The binder covers a largely helical surface of its target, where a nonpolar stretch lies beside a group of lysines and arginines. The target is a putative signal transduction protein with CBS domains from Desulfonatronospira, possibly just one domain of it.

Target sequence: MLLQDILDSKLAQVVKVHQDETVAETIKLLEEMNVSGVFVVDDNDRLRGIFTEKDVVTCFATGVQASDTRVREVKRGDLVTFEPSTEVSLALATASKNKMRHLPIVQGDEIKGMITYRDLVSHVLPEICFMAEAM

Starting binder, an 87-residue miniprotein: DFDDIFEPLLDDDSPEDAYEALKDDYDIDDEEDFALFIVSLFYIAFLSIREQGDEDTPEKKRKLKRFQKNFMKFFKENDDDFAFFLQ

Structure prediction before any mutation:
């Protein structure tokens, strides 16, 4: 089972925001597109990070002024990405170890989509329930 | 390696201390997030048992029995968190 299989089962869009966009406009984008995270890109459409609902909470907790702050000013440290060919089991182990709720899926320079930790677990849950009951 | 994280789920008759330690170590406050995390560890643990080879050794059987017991108990105790996924 590959991350590509989860991507194929989703109707999710690739939603992008420029790193110089304000936090306020980025929050609006999350709501308008009904997504929990967006890709942060530069002038060359290169991936620079992600901005998620957790980042919104962090901005409130630390007193960030959303209308006056740019996304690049609040993006986090190292970006961890996955390829579509990654096994779901390896992606789960990696995401669990790194406490990742959102998994950016990238192939070469192309942004393929976003998979959540919830998406991963929902795809394996039927298998683990079946295995546990069959014993 | 990651193996040390899930081994108490397979080896202990009563893994509640392991759950508490994991919740603290990973700083997981949301109960749904924690339930999904533990399910993911059980999944990885099951795959680890399956990769031990084709033979049903006594150790493999013990781990599978512990997996079944401990996973089913955890799943039942947290079924509110999984209700949407089982519709």
């Amino acid at each position: 089972m590959l991350l590509q299989d989860i991507l194929d089962s989703k109707l999710a869009q690739v939603v992008k925001v420029h790193q110089d966009e304000t936090v306020a406009e980025t929050i609006k984008l999350l709501e308008e597109m009904n997504v929990s995270g967006v890709f942060v890109v530069d002038d060359n459409d290169r991936l620079r990070g992600i901005f998620t609902e957790k980042d919104v909470v962090t901005c409130f907790a630390t007193g960030v002024q959303a209308s006056d702050t740019r996304v690049r000013e609040v993006k986090r440290g190292d970006l961890v990405t996955f390829e579509p060919s990654t096994e779901v089991s390896l992606a789960l182990a990696t995401a669990s170890k790194n406490k990742m709720r959102h998994l950016p899926i990238v192939q070469g320079d192309e942004i393929k989509g976003m998979i959540t930790y919830r998406d991963l677990v929902s795809h394996v849950l039927p298998e683990i329930c079946f295995m546990a009951e069959a014993m | 390696d990651f193996d040390d994280i899930f081994e108490p789920l397979l080896d202990d008759d009563s893994p509640e201390d392991a759950y508490e330690a994991l919740k603290d170590d990973y700083d997981i406050d949301d109960e749904e997030d924690f339930a999904l995390f533990i399910v993911s560890l059980f999944y990885i643990a099951f795959l680890s048992i399956r990769e031990q080879g084709d033979e049903d050794t006594p150790e493999k059987k013990r781990k599978l029995k512990r997996f079944q017991k401990n996973f089913m108990k955890f799943f039942k105790e947290n079924d509110d968190d999984f209700a949407f996924f089982l519709q």

Binding has not been measured; every structure and outcome here is a computer prediction. Each variant mutates the template, the best binder so far, and is compared with it.

## Variant 1

Q: What does Phe37→Asn/Phe42→Met do in the binder's helix 3?

A: It ranks far worse, with no reliable binding mode. In the template, Phe37 rests against target Ser96 and Phe42 only grazes Ile128. Losing aromatic bulk may disturb the interface or the binder's fold, but the mutations cannot be judged separately.

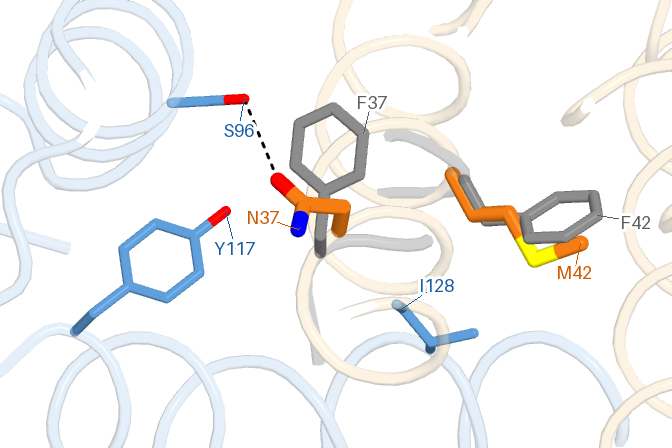
Phe37→Asn/Phe42→Met near target Ser96, Tyr117 and Ile128, with old side chains gray, new ones orange and target residues blue. Each close-up shows one of several predicted models, with close polar atoms joined by dashes; the text follows the consensus of the predictions, so the two can differ.

## Variant 2

Q: How does Ser40→Ala, in helix 3, fare?

A: It ranks better and becomes the template. Serine touches target Leu92 and hydrogen-bonds to Ser96 and Tyr117; alanine keeps only the Leu92 contact, while binder Tyr43 gains packing against Glu127. A small nonpolar group seems to suit this spot better than a hydroxyl, which is costly to strip of water.

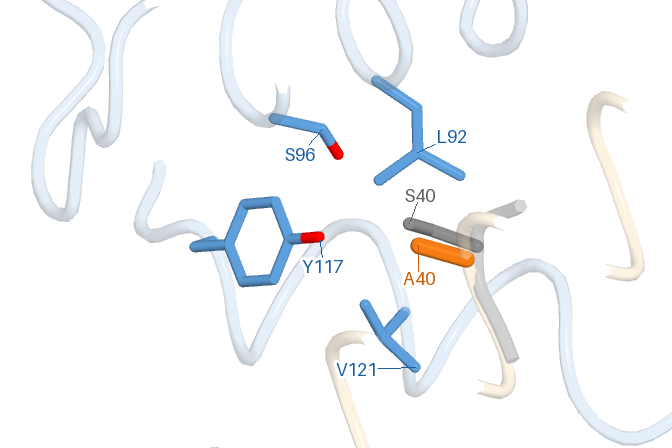
Ser40→Ala with target Leu92, Ser96, Tyr117 and Val121.

## Variant 3

Q: What follows from Asp33→Leu in helix 3?

A: Binding is predicted to weaken greatly, and the binder cannot be placed with confidence. Asp33 forms a salt bridge with target Arg101. Leucine cannot pair with that charge, which probably explains the loss.

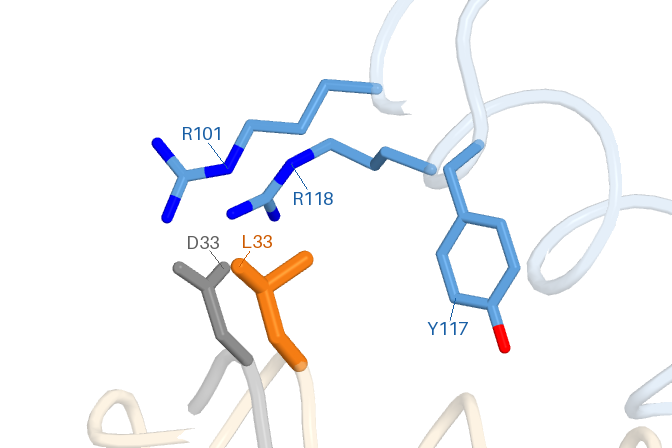
Asp33→Leu, laid onto the template's pose, with target Arg101, Tyr117 and Arg118.

## Variant 4

Q: What is the effect of Ala40→Phe?

A: It is computed to be highly unfavorable, leaving the docking uncertain. Alanine sits against target Leu92, where there is apparently no room for a ring.

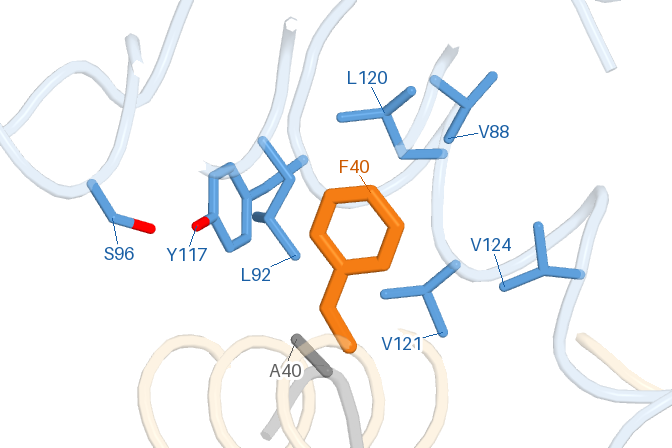
Ala40→Phe among target residues including Leu92, Ser96, Tyr117 and Val121.

## Variant 5

Q: How does Tyr26→Trp/Tyr43→Glu/Phe67→Tyr, spanning helices 2 to 4, compare?

A: It ranks far worse and yields no dependable complex. In the template, Tyr26 touches target Lys99, and Phe67 meets Ile128, Ala132 and Met135. Tyr43 lies against Ser89, Val124 and Ile128 and hydrogen-bonds to Glu127. Glutamate there would put a charge beside nonpolar residues and another acid, a plausible cause that this variant does not isolate.

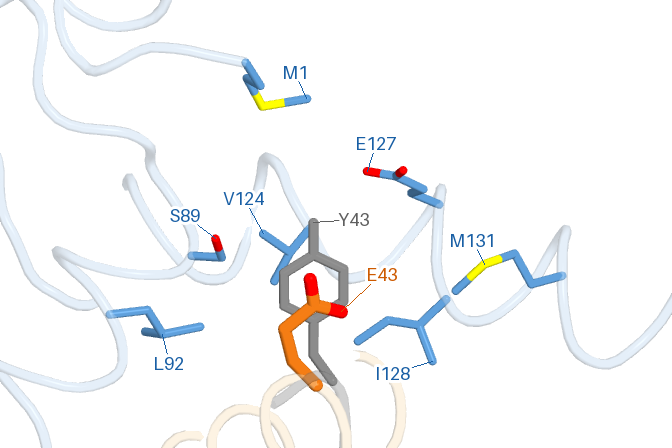
Tyr43→Glu near target Ser89, Val124, Glu127 and Ile128.

## Variant 6

Q: What happens with Phe37→Leu/Val39→Leu/Ala40→Lys, all in helix 3?

A: The modelled interaction gets much weaker, with no trustworthy arrangement. The original residues touch target Ser96 (Phe37), Val121 and Leu125 (Val39), and Leu92 (Ala40). A long, charged lysine may crowd position 40, as phenylalanine seems to, though the other mutations could contribute.

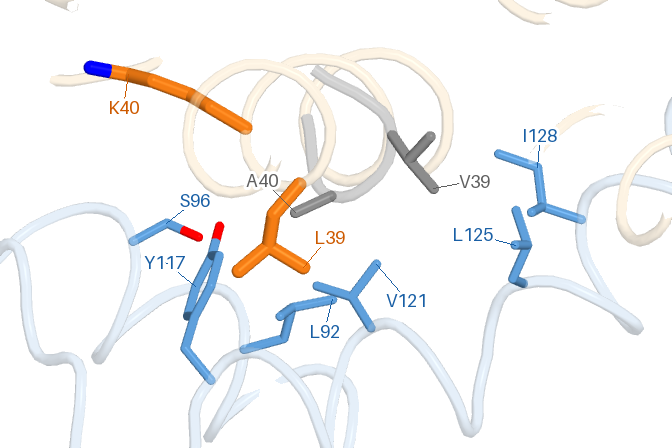
Val39→Leu/Ala40→Lys, laid onto the template's pose, with target Leu92, Val121 and Leu125.

## Variant 7

Q: Where does Leu36→Glu/Phe82→Ile/Phe85→Leu, in helices 3 and 4, land?

A: It ranks better, and all three mutations carry forward. Glu36 keeps leucine's contacts with target Arg118 and Val121, reaches Tyr117, and forms salt bridges with Arg101 and Arg118. Ile82 largely withdraws from Leu125, while Leu85 adds that residue to its contacts with Arg118 and Ser122. Elsewhere, binder Phe84 meets Arg118 and Tyr43 lets go of Glu127. An acid looks well matched to the arginines, but the gain belongs to the set.

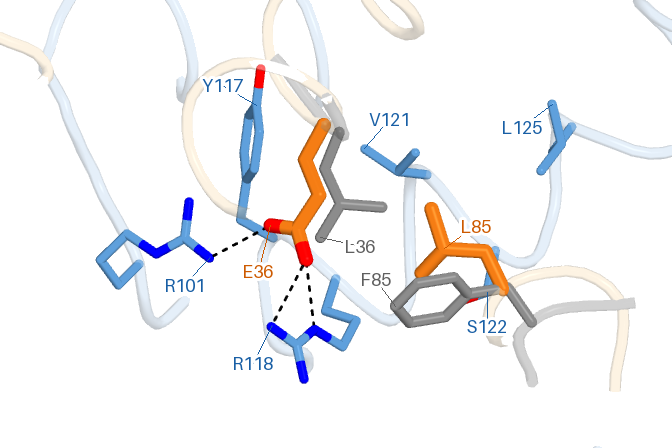
Leu36→Glu and Phe85→Leu with target Arg101, Arg118, Val121 and Leu125.

## Variant 8

Q: What comes of Val39→Phe/Leu85→Gln, in helices 3 and 4?

A: The pair is predicted to weaken binding sharply, and no convincing complex emerges. Val39 fits against target Val121 and Leu125; Leu85 covers Arg118, Ser122 and Leu125. Crowding by the ring, polarity from the amide, or both could spoil this patch.

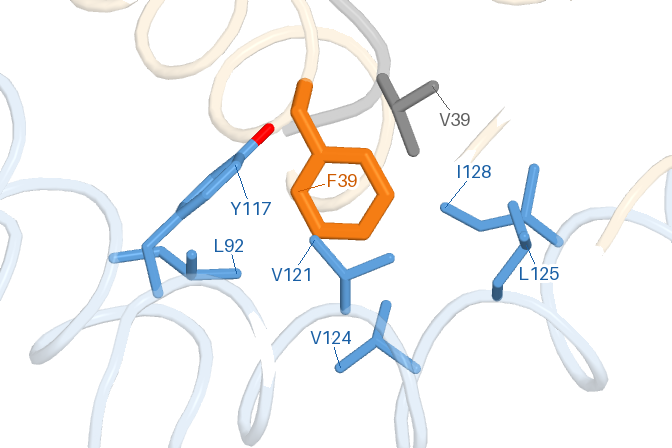
Val39→Phe near target Val121, Val124 and Leu125.

## Variant 9

Q: How does Tyr43→Val/Gln68→His, in helices 3 and 4, perform?

A: It ranks far worse. The binder shifts: Val43 keeps target Val124 but trades Ser89 and Ile128 for Leu92 and Val121. His68 adds Met131 but lacks glutamine's hydrogen bond to the Ala132 backbone, and the salt bridge from binder Glu32 to Arg118 disappears. The shorter valine may let the helix settle differently, although histidine could share responsibility.

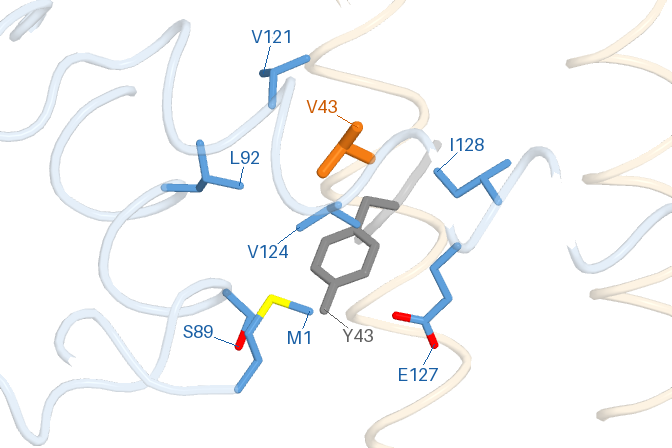
Tyr43→Val with target Ser89, Leu92, Val121, Val124 and Ile128.

## Variant 10

Q: What does Ile44→Val/Leu47→Phe do in helix 3?

A: The ranking is essentially unchanged, so the template stays. Val44 retains target Ala93 and adds Leu92, and Phe47 leans on Ser89, which leucine only brushes. Binder Tyr43 regains its hydrogen bond to Glu127, but Ala40 loses Leu92 and Glu32 loses its salt bridge. Gains and losses seem to cancel.

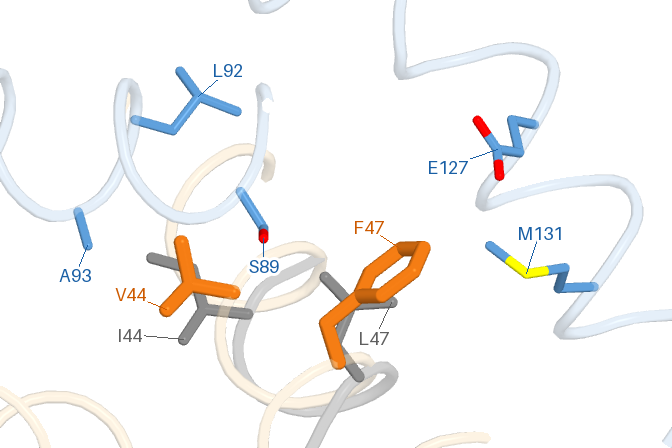
Ile44→Val/Leu47→Phe with target Ser89, Leu92 and Ala93.

## Variant 11

Q: What is the result of Glu36→Met?

A: It is computed to be about neutral and is not kept. Methionine preserves the packing against target Tyr117, Arg118 and Val121 without glutamate's salt bridges, and binder Glu32 also loses its bridge to Arg118. Charge at position 36 thus appears dispensable, which cautions against crediting it for variant 7.

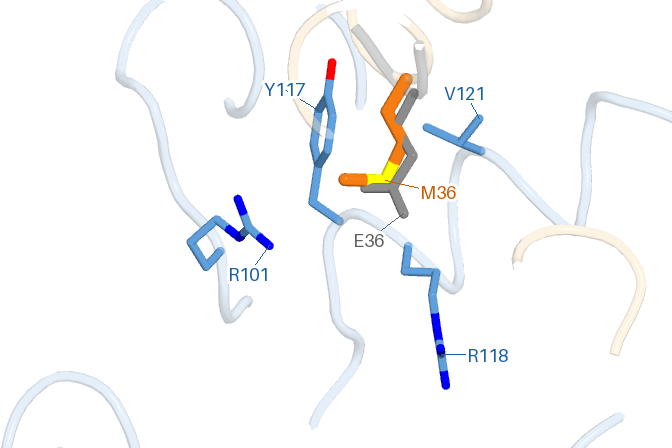
Glu36→Met with target Arg101, Tyr117, Arg118 and Val121.

## Variant 12

Q: How does Phe71→Tyr, in helix 4, turn out?

A: The modelled interaction gets far weaker. Phe71 nestles among target Leu125, Ile128, Cys129 and Ala132, whereas tyrosine makes no lasting contact. Binder Phe67 loses its contacts too, and Asp27 finds Lys54, suggesting a displaced binder. The added hydroxyl probably fits poorly in this nonpolar site.

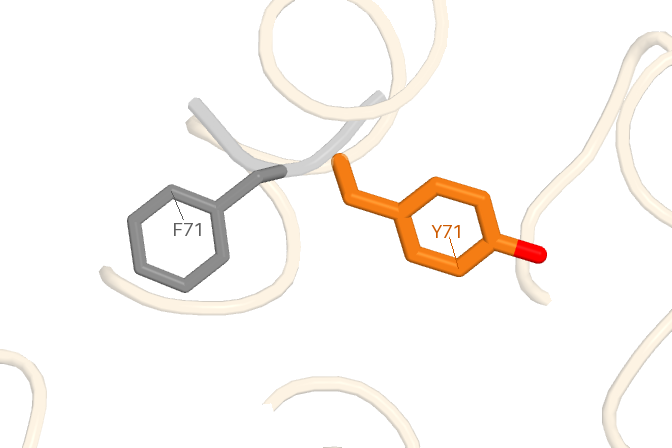
Phe71→Tyr, with the old binder laid onto the new pose and no target residue close enough to draw.

## Variant 13

Q: What about Ile28→Leu/Met72→Arg, in a loop and helix 4?

A: The pair is predicted to strengthen binding and enters the template. Neither residue at position 28 steadily touches the target. Arg72 replaces methionine's packing against target Ala132 with a hydrogen bond to its backbone, while binder Gln68 loses such a bond and Phe67 leaves Ile128 and Met135. Binder Asp25 gains a backbone hydrogen bond to Lys99. These mixed changes do not clearly explain the gain.

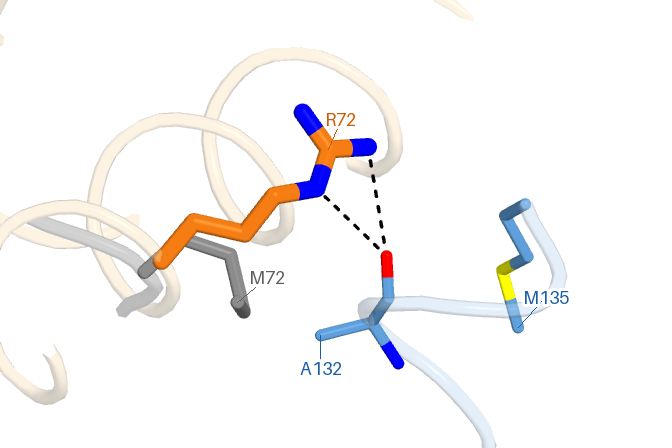
Met72→Arg with target Ala132 and Met135.

## Variant 14

Q: What does Phe42→Asp bring about in helix 3?

A: It ranks far worse, with no settled placement on the target. Phe42 hardly reaches target Ile128, so lost contact explains little. The ring may instead support the binder's own core, which would also fit variant 1.

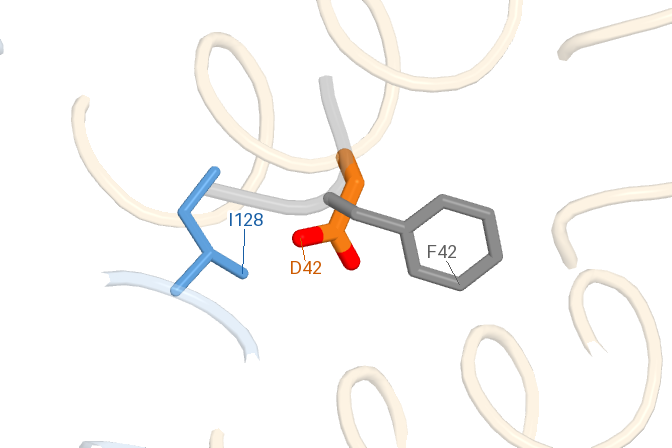
Phe42→Asp beside target Ile128.

## Variant 15

Q: How does Phe46→Tyr, in helix 3, compare?

A: Predicted binding stays about level, and the template is retained. Both rings lie against target Met131. The hydroxyl can presumably point toward water here.

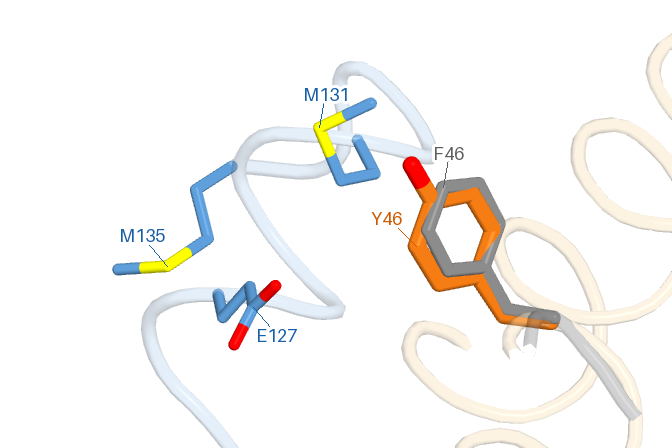
Phe46→Tyr with target Glu127, Met131 and Met135.

## Variant 16

Q: What follows from Phe84→Trp in helix 4?

A: It ranks much the same and is not adopted. Either ring rests against target Arg118, and binder Leu86 picks up Cys129. The larger ring seems to have room but offers no clear advantage.

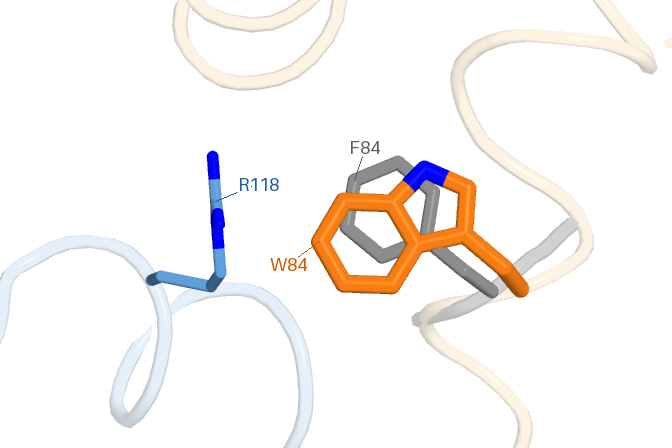
Phe84→Trp beside target Arg118.

## Variant 17

Q: What is the effect of Tyr43→Lys?

A: It is computed to be strongly unfavorable, and the binding mode becomes uncertain. Tyr43 spans target Ser89, Leu92, Val124 and Ile128. This mostly nonpolar surface probably needs a broad, uncharged side chain, consistent with the variants carrying glutamate or valine here.

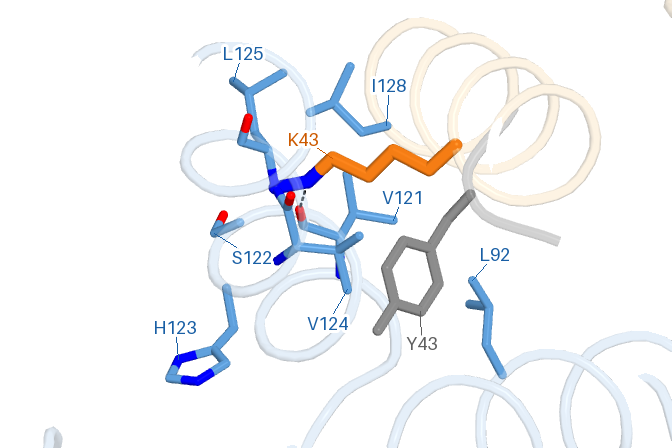
Tyr43→Lys with target Leu92, Val124 and Ile128.

## Variant 18

Q: How does Phe71→Leu fare?

A: It ranks worse, so Phe71 stays. Leucine keeps target Ile128 and Ala132 but misses Leu125 and Cys129, and binder Arg72 loses its hydrogen bond. Leucine likely underfills the site, though it costs less than tyrosine does.

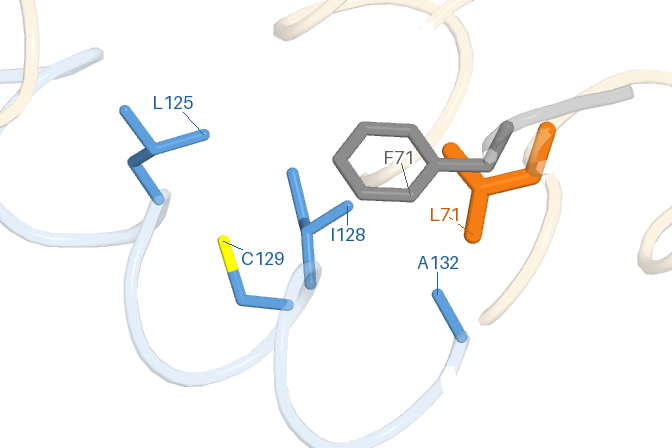
Phe71→Leu with target Leu125, Ile128, Cys129 and Ala132.

## The resulting design

The best design is variant 13, carrying Ile28→Leu/Leu36→Glu/Ser40→Ala/Met72→Arg/Phe82→Ile/Phe85→Leu. It ranks far better than the starting binder, and its interface is predicted with confidence.

Final sequence: DFDDIFEPLLDDDSPEDAYEALKDDYDLDDEEDFAEFIVALFYIAFLSIREQGDEDTPEKKRKLKRFQKNFRKFFKENDDDIAFLLQ

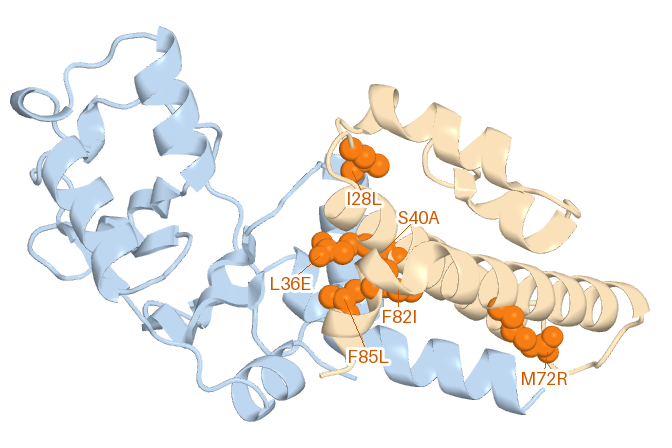
The whole final complex, with the target pale blue, the binder pale orange and side chains that differ from the start as orange spheres.

## What this target wants

The predictions favor binder helices 3 and 4 covering the target's nonpolar stretch, with an acid at position 33 paired to target Arg101. They favor a small nonpolar residue at 40 against Leu92, tyrosine at 43 over Val124 and Ile128, and phenylalanine at 71 between Leu125 and Ala132. Phe42 also appears worth keeping, perhaps for the fold. Phe37, Val39, Arg72 and Leu85 contribute contacts, but their individual importance is unresolved because they change only in combinations.

There is latitude elsewhere: glutamate or methionine at 36, phenylalanine or tyrosine at 46, phenylalanine or tryptophan at 84, and the paired swap at 44 and 47. The predictions argue against losing the acid at 33, bulk at 40, charge at 42 or 43, and either a hydroxyl or a smaller side chain at 71.